# A helical minibinder on an OmpA family protein

The surface covered by this 93-residue minibinder belonged to an OmpA family protein from Bacteroidota. It combined loops rich in serine, threonine and asparagine with helices bearing arginines and a small aliphatic patch. All complexes described here were modeled, and the binding outcomes were predicted from them, not measured.

Target sequence: MKKQAFAAAFLAGALVLSSCGASNAIKGAGIGAGAGALIGAGIGRVAGNTAIGAAIGGVIGGTAGTLIGKKMDKQKKELEKDVKDAKIESINDGQAIRVTFDSGILFATSSSSLSAASQTTLRKFAANLAEHSQTDLLIVGHTDNTGNDRINDPLSYNRAESVRNFLAGQGIASSRIKVEGKGSHEPVADNSTAAGRRENRRVEVYILPSKDMVKAAQDGTLK

Starting binder: MSPEEFRAQLLSVVLARSSPRLGRHLTTLLRARTAEEAVAAGEAMEADPEAFKEFGEMIRRNKEIRIGFAQFFYMVGAMEFFMRLADEIDERQ

Each design was made from, and compared with, the best one so far, called the parent sequence. Substitutions always refer to the binder.

## The charged and polar contacts of helices 5 and 6

The first design was N62I+E80Q+D87E. Binder loop residue N62 had no lasting partner, while on helix 6, E80 formed salt bridges with target R159 and R201, and D87 with target R197, R198 and R201. The variant was expected to bind far less tightly than the parent sequence. It could not be placed reliably. Lost charge at 80 or extra length at 87 may have disrupted the pairing.

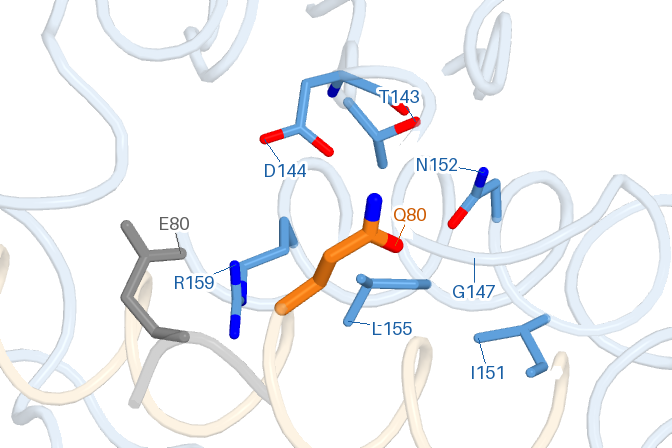
E80Q laid onto the parent pose, with the old side chain gray, the new one orange and target residues, including L155 and R159, blue. These views use one predicted model apiece and draw its polar contacts as dashes; the text follows the consensus of the predictions, so the two can differ.

Q71E replaced a helix 5 glutamine that hydrogen-bonded to target S18. In a word, the prediction was better, and by a wide margin. The glutamate formed a salt bridge with target R150 and lay against target I151, suggesting that its charge anchored helix 5 beside the aliphatic patch. This design became the parent sequence.

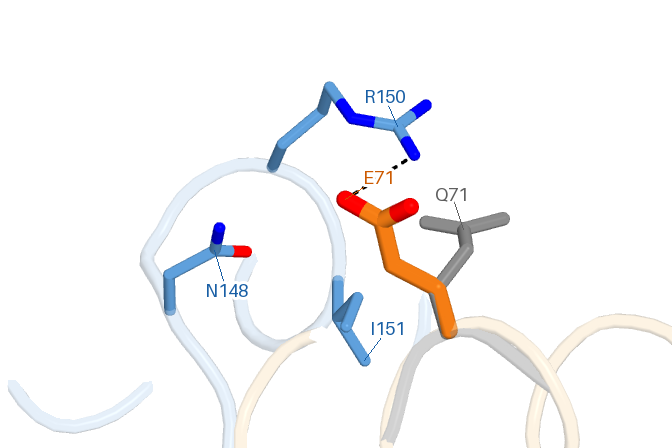
Q71E near target N148, R150 and I151, with the old binder laid onto the new pose.

M83E altered a helix 6 methionine nestled against target T143, D144, T146 and R201. The computed effect was a much looser hold, with no dependable pose. In this background, a carboxylate near target D144 may not have repaid the loss of methionine packing.

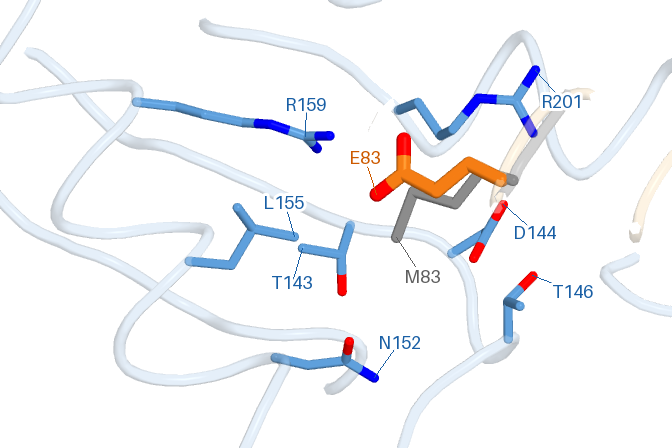
M83E laid onto the parent pose near target D144, T146, R159 and R201.

I67V shortened a helix 5 side chain resting on target G147 and N148. Calculations indicated that it disfavored complex formation. The binder shifted and valine only grazed target N148, so isoleucine's extra carbon probably supplied useful reach.

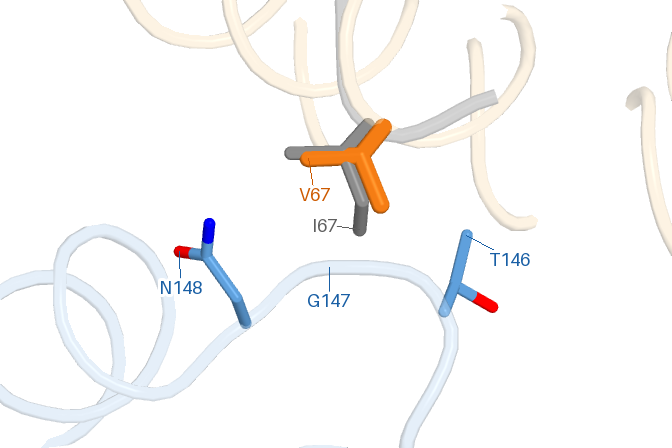
I67V beside target T146, G147 and N148.

F81Y+A86G+D87E fell within helix 6. Binder F81 shared a backbone hydrogen bond with target T109, A86 brushed target T146 and R197, and D87 engaged the target's arginine cluster (R197, R198 and R201). Carrying these substitutions, the binder was predicted to be severely impaired. No credible complex emerged. Glycine may have loosened the helix, or glutamate misplaced the charge, but neither was tested alone.

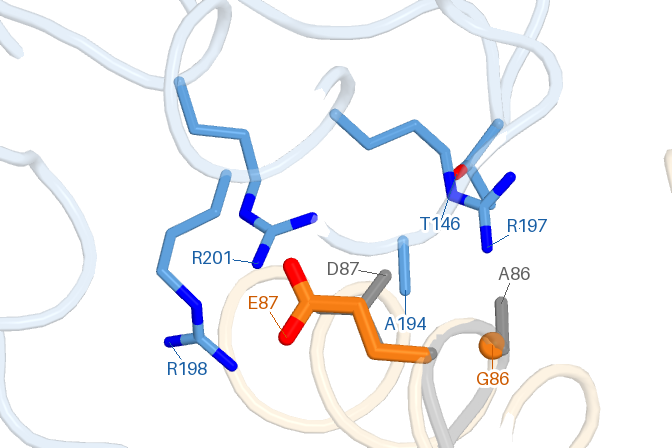
D87E and A86G laid onto the parent pose near target T146, R197, R198 and R201.

## Around target T146 and I151

In E71G+F82Y+E91F, the original residues contacted target R150 and I151 (from E71), T146 (from F82) and A194 (from E91). This variant was expected to bind much more weakly than the parent sequence. Its placement was uncertain, and losing the bridge to target R150 was one plausible contributor.

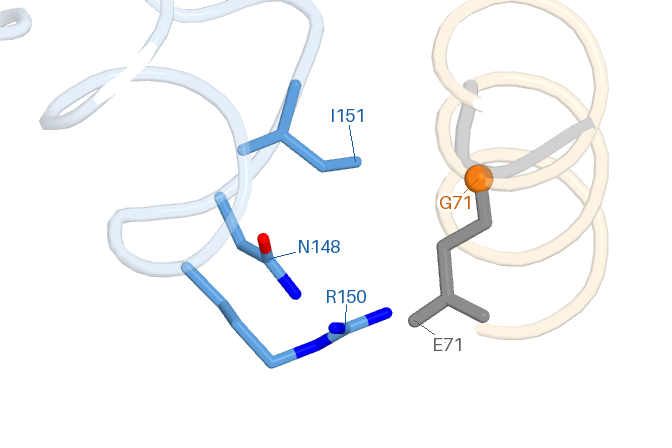
E71G laid onto the parent pose near target N148, R150 and I151.

R66Q+A70M+E71Q changed helix 5, where R66 hydrogen-bonded to the backbone of target T146, A70 lightly touched target T146, G147 and I151, and E71 paired with target R150. The predicted verdict, in brief, was far worse. The model settled on no clear arrangement, and either altered polar contacts or added bulk could have been responsible.

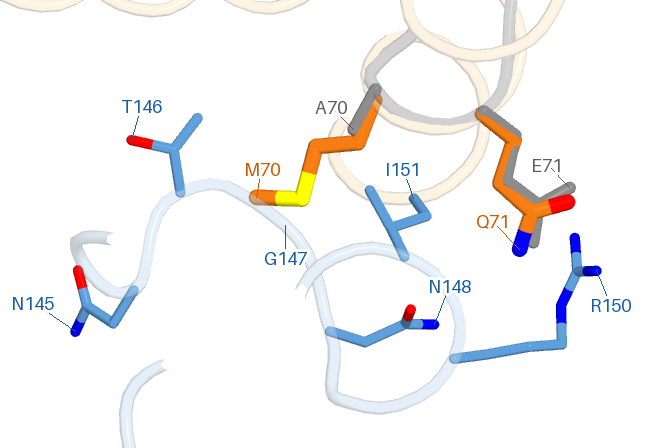
E71Q and A70M laid onto the parent pose near target T146, G147, R150 and I151.

A70M alone enlarged the alanine facing target T146, G147 and I151. The modeled result was a far looser grip, with no trustworthy pose. Alanine's light contact probably reflected a close approach of helix to target, with little room for a longer side chain.

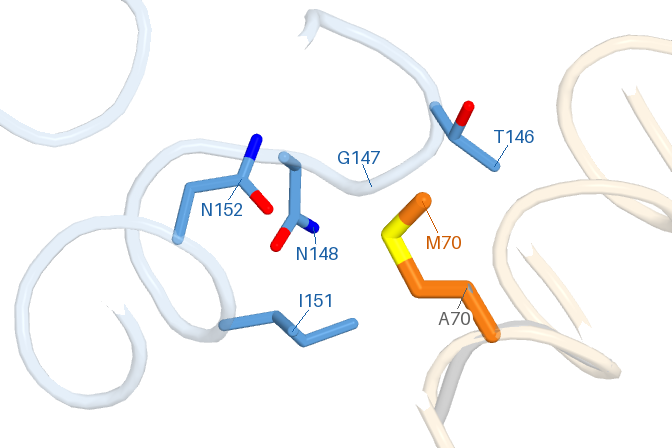
A70M laid onto the parent pose near target T146, G147 and I151.

R66P replaced the arginine bonded to the backbone of target T146. By calculation, it strongly disfavored association, leaving the complex undefined. Proline cannot donate that hydrogen bond and tends to distort helices, and either property might have mattered.

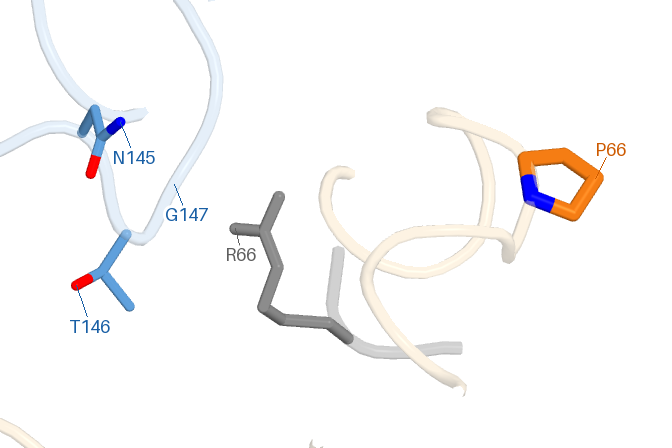
R66P laid onto the parent pose near target N145, T146 and G147.

M45L+M83E+A86F involved M45 on helix 3, which had no persistent target contact, M83, which lay against target T143, D144, T146 and R201, and A86, which skimmed target T146 and R197. With these substitutions, predicted binding was greatly improved, and the design became the parent sequence.

The binder shifted, with F86 resting against target T146 and R197. Binder E83 formed a salt bridge with target R159 and touched target R201, though it sat near the like charge of target D144. L45 still had no steady partner. Elsewhere, binder E80 gained a hydrogen bond to target S112, while I67 lost contact with target G147 and M79 with target I151. Since M83E alone had fared badly, its companions evidently changed the balance. Aromatic packing may have supported a pose that suited the glutamate, although A86F was never isolated.

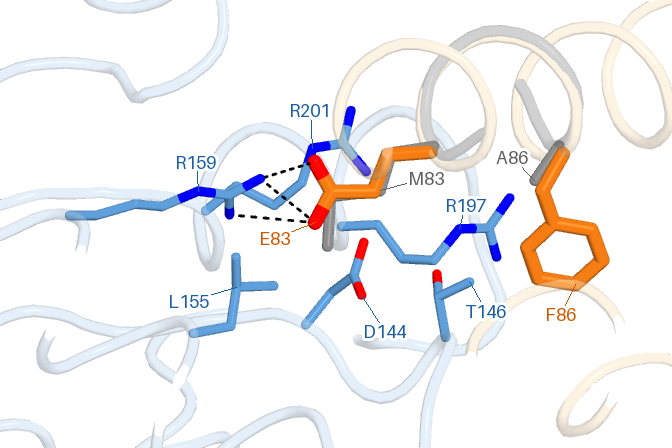
M83E and A86F near target D144, T146, R159 and R197, with the old binder laid onto the new pose.

P3E+A70L+F86E changed a helix 1 proline with no regular partner, the alanine near target T146, G147 and I151, and the ring against target T146 and R197. The variant was expected to bind far less tightly, and no reliable pose was found. Leucine may have crowded position 70, as methionine seemed to, while loss of the ring may have added to the cost.

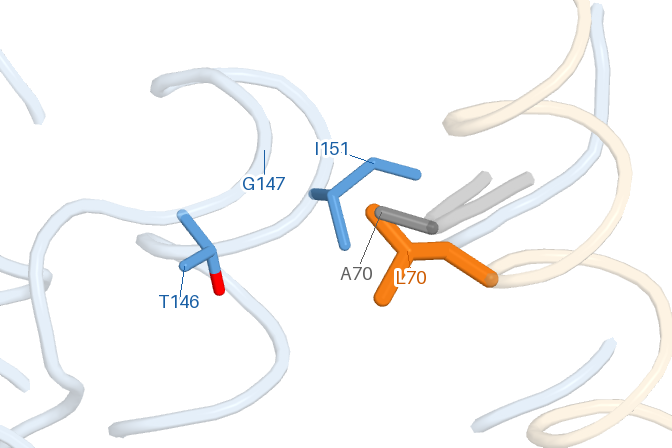
A70L beside target T146, G147 and I151.

## The arginine cluster and helix 6

D87L replaced the aspartate that touched target A194 and bridged to target R197, R198 and R201. In a word, the forecast was worse, and markedly so. The binder had no well-defined position, probably because leucine offered the clustered arginines no countercharge.

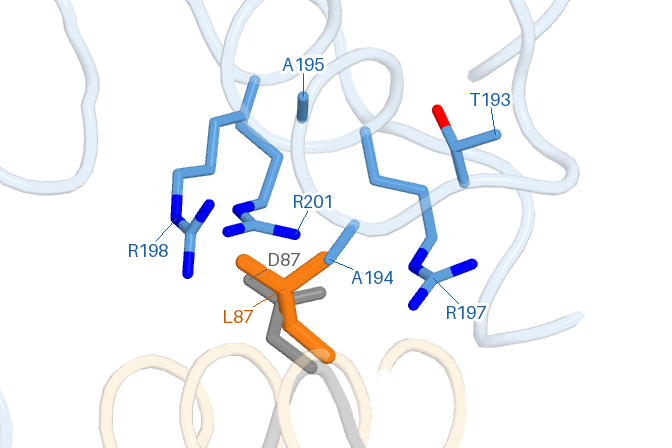
D87L laid onto the parent pose near target A194, R197, R198 and R201.

R84G removed a helix 6 side chain with no sustained target contact. The computed hold was neither appreciably tighter nor looser. The pose shifted, but glycine likewise found no partner, suggesting that this side chain contributed little. The substitution was not carried forward.

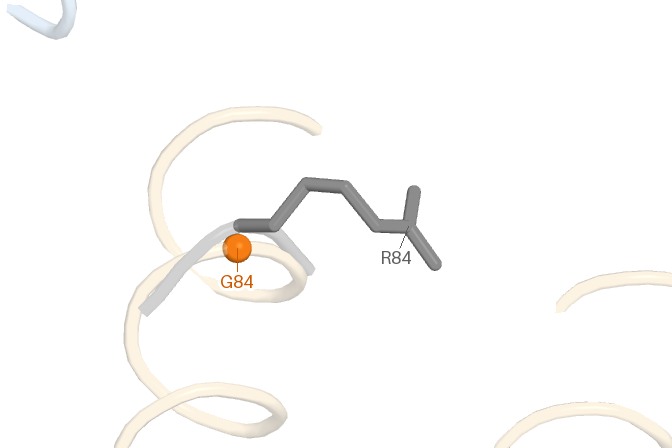
R84G, with no target residue close enough to be drawn.

E71K+F86K+D87A altered the binder residues that met target R150 and I151, target T146 and R197, and the arginine cluster, respectively. Calculations indicated that it heavily disfavored complex formation, and they gave no convincing pose. Removing acids and adding lysines opposite arginines plausibly turned attraction into repulsion.

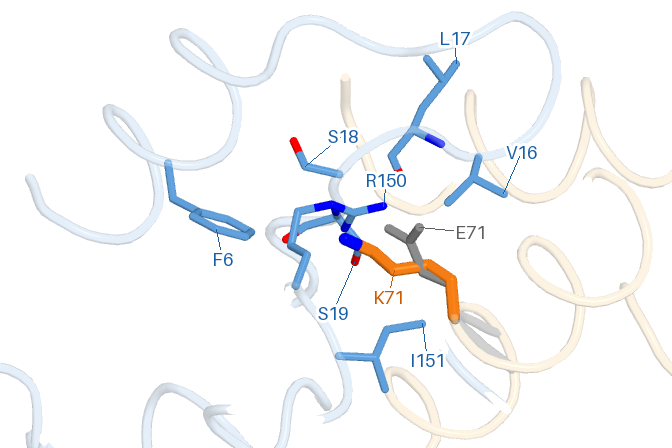
E71K laid onto the parent pose near target V16, S18, R150 and I151.

## The loop around target T109 and the periphery

In E64Y+Y74I+E80Y, binder E64 on helix 5 had no steady partner, Y74 covered target I151 and L155, and E80 lay against target F107 and T109 while bonding to target S112 and R159. Carrying this set, the binder was predicted to be greatly impaired and could not be positioned with confidence. Loss of the glutamate's polar bonds or the tyrosine's broad packing could have explained this.

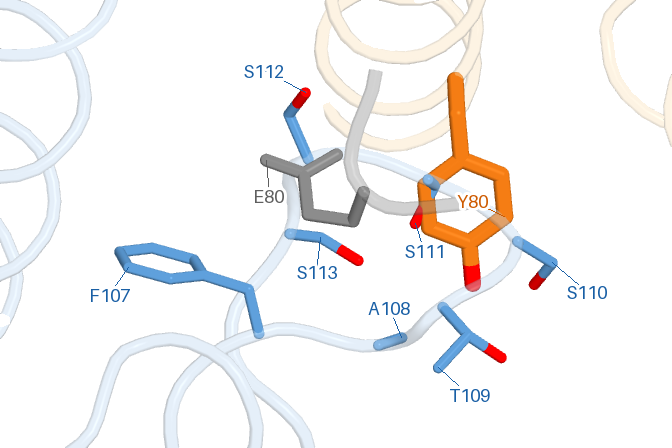
E80Y laid onto the parent pose near target F107, T109 and S112.

R33M changed a binder loop residue with no consistent target contact. The variant was expected to bind much less tightly than the parent sequence, and its pose was unresolved. The interface contacts did not explain this result.

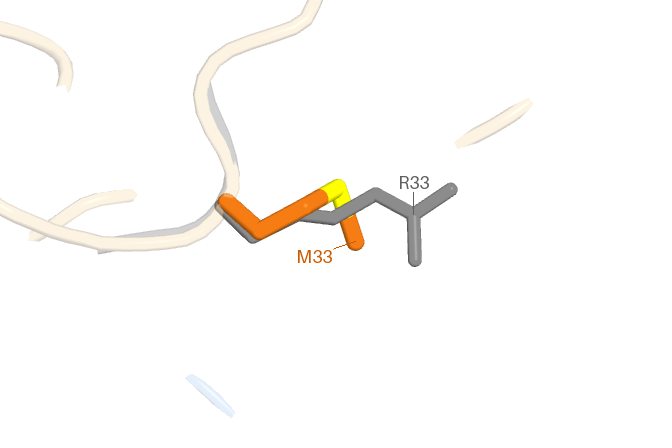
R33M laid onto the parent pose, with no target residue close enough to be drawn.

E80M replaced only the glutamate that adjoined target F107 and T109 and bonded to target S112 and R159. Put briefly, the prediction was far worse. No dependable complex formed in the model, suggesting that a nonpolar chain of similar length could not stand in for the hydrogen bond and salt bridge.

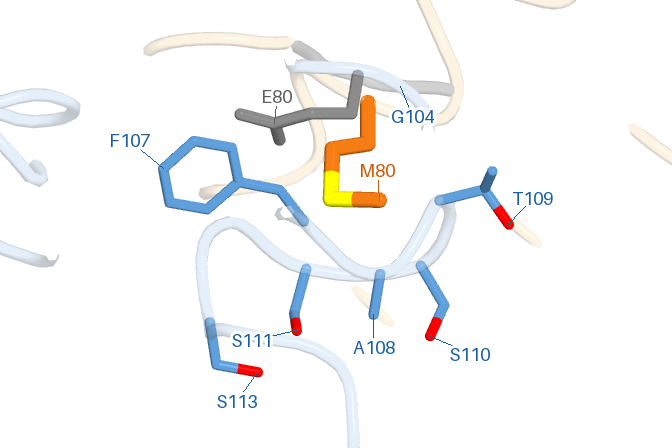
E80M laid onto the parent pose near target G104, F107, T109 and S110.

## The interface as a whole

The best design carried M45L+Q71E+M83E+A86F. It was predicted to bind far better than the starting binder, and its interface was modeled with confidence.

Final binder: MSPEEFRAQLLSVVLARSSPRLGRHLTTLLRARTAEEAVAAGEALEADPEAFKEFGEMIRRNKEIRIGFAEFFYMVGAMEFFERLFDEIDERQ

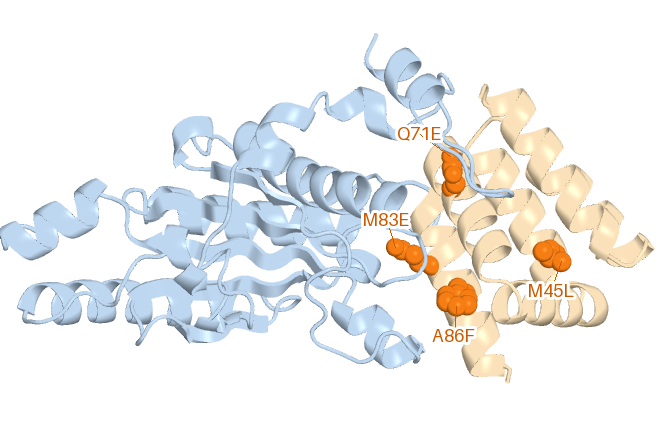
The final complex, with the target pale blue, the binder pale orange and side chains that differ from the start as orange spheres.

The predictions favored acidic side chains on helices 5 and 6 facing the target's arginines. Single substitutions supported glutamate at 71 for target R150, glutamate at 80 for target R159 and S112, and aspartate at 87 for the arginine cluster. Binder D90 and E91 extended that pairing, though neither was tested alone.

Between these charges, the models favored a close fit around target T146 and I151, with arginine at 66 to bond to the target backbone, isoleucine at 67 for reach and a small alanine at 70. Binder Y74, M79 and F82 supplied further packing, and F81 a backbone hydrogen bond. Glutamate at 83 was favored only together with phenylalanine at 86 and leucine at 45. The changes to avoid, by these predictions, were neutralizing the key acids or adding positive charge opposite the arginines, enlarging position 70, shortening 67, and placing proline at 66 or, for reasons unexplained, methionine at 33.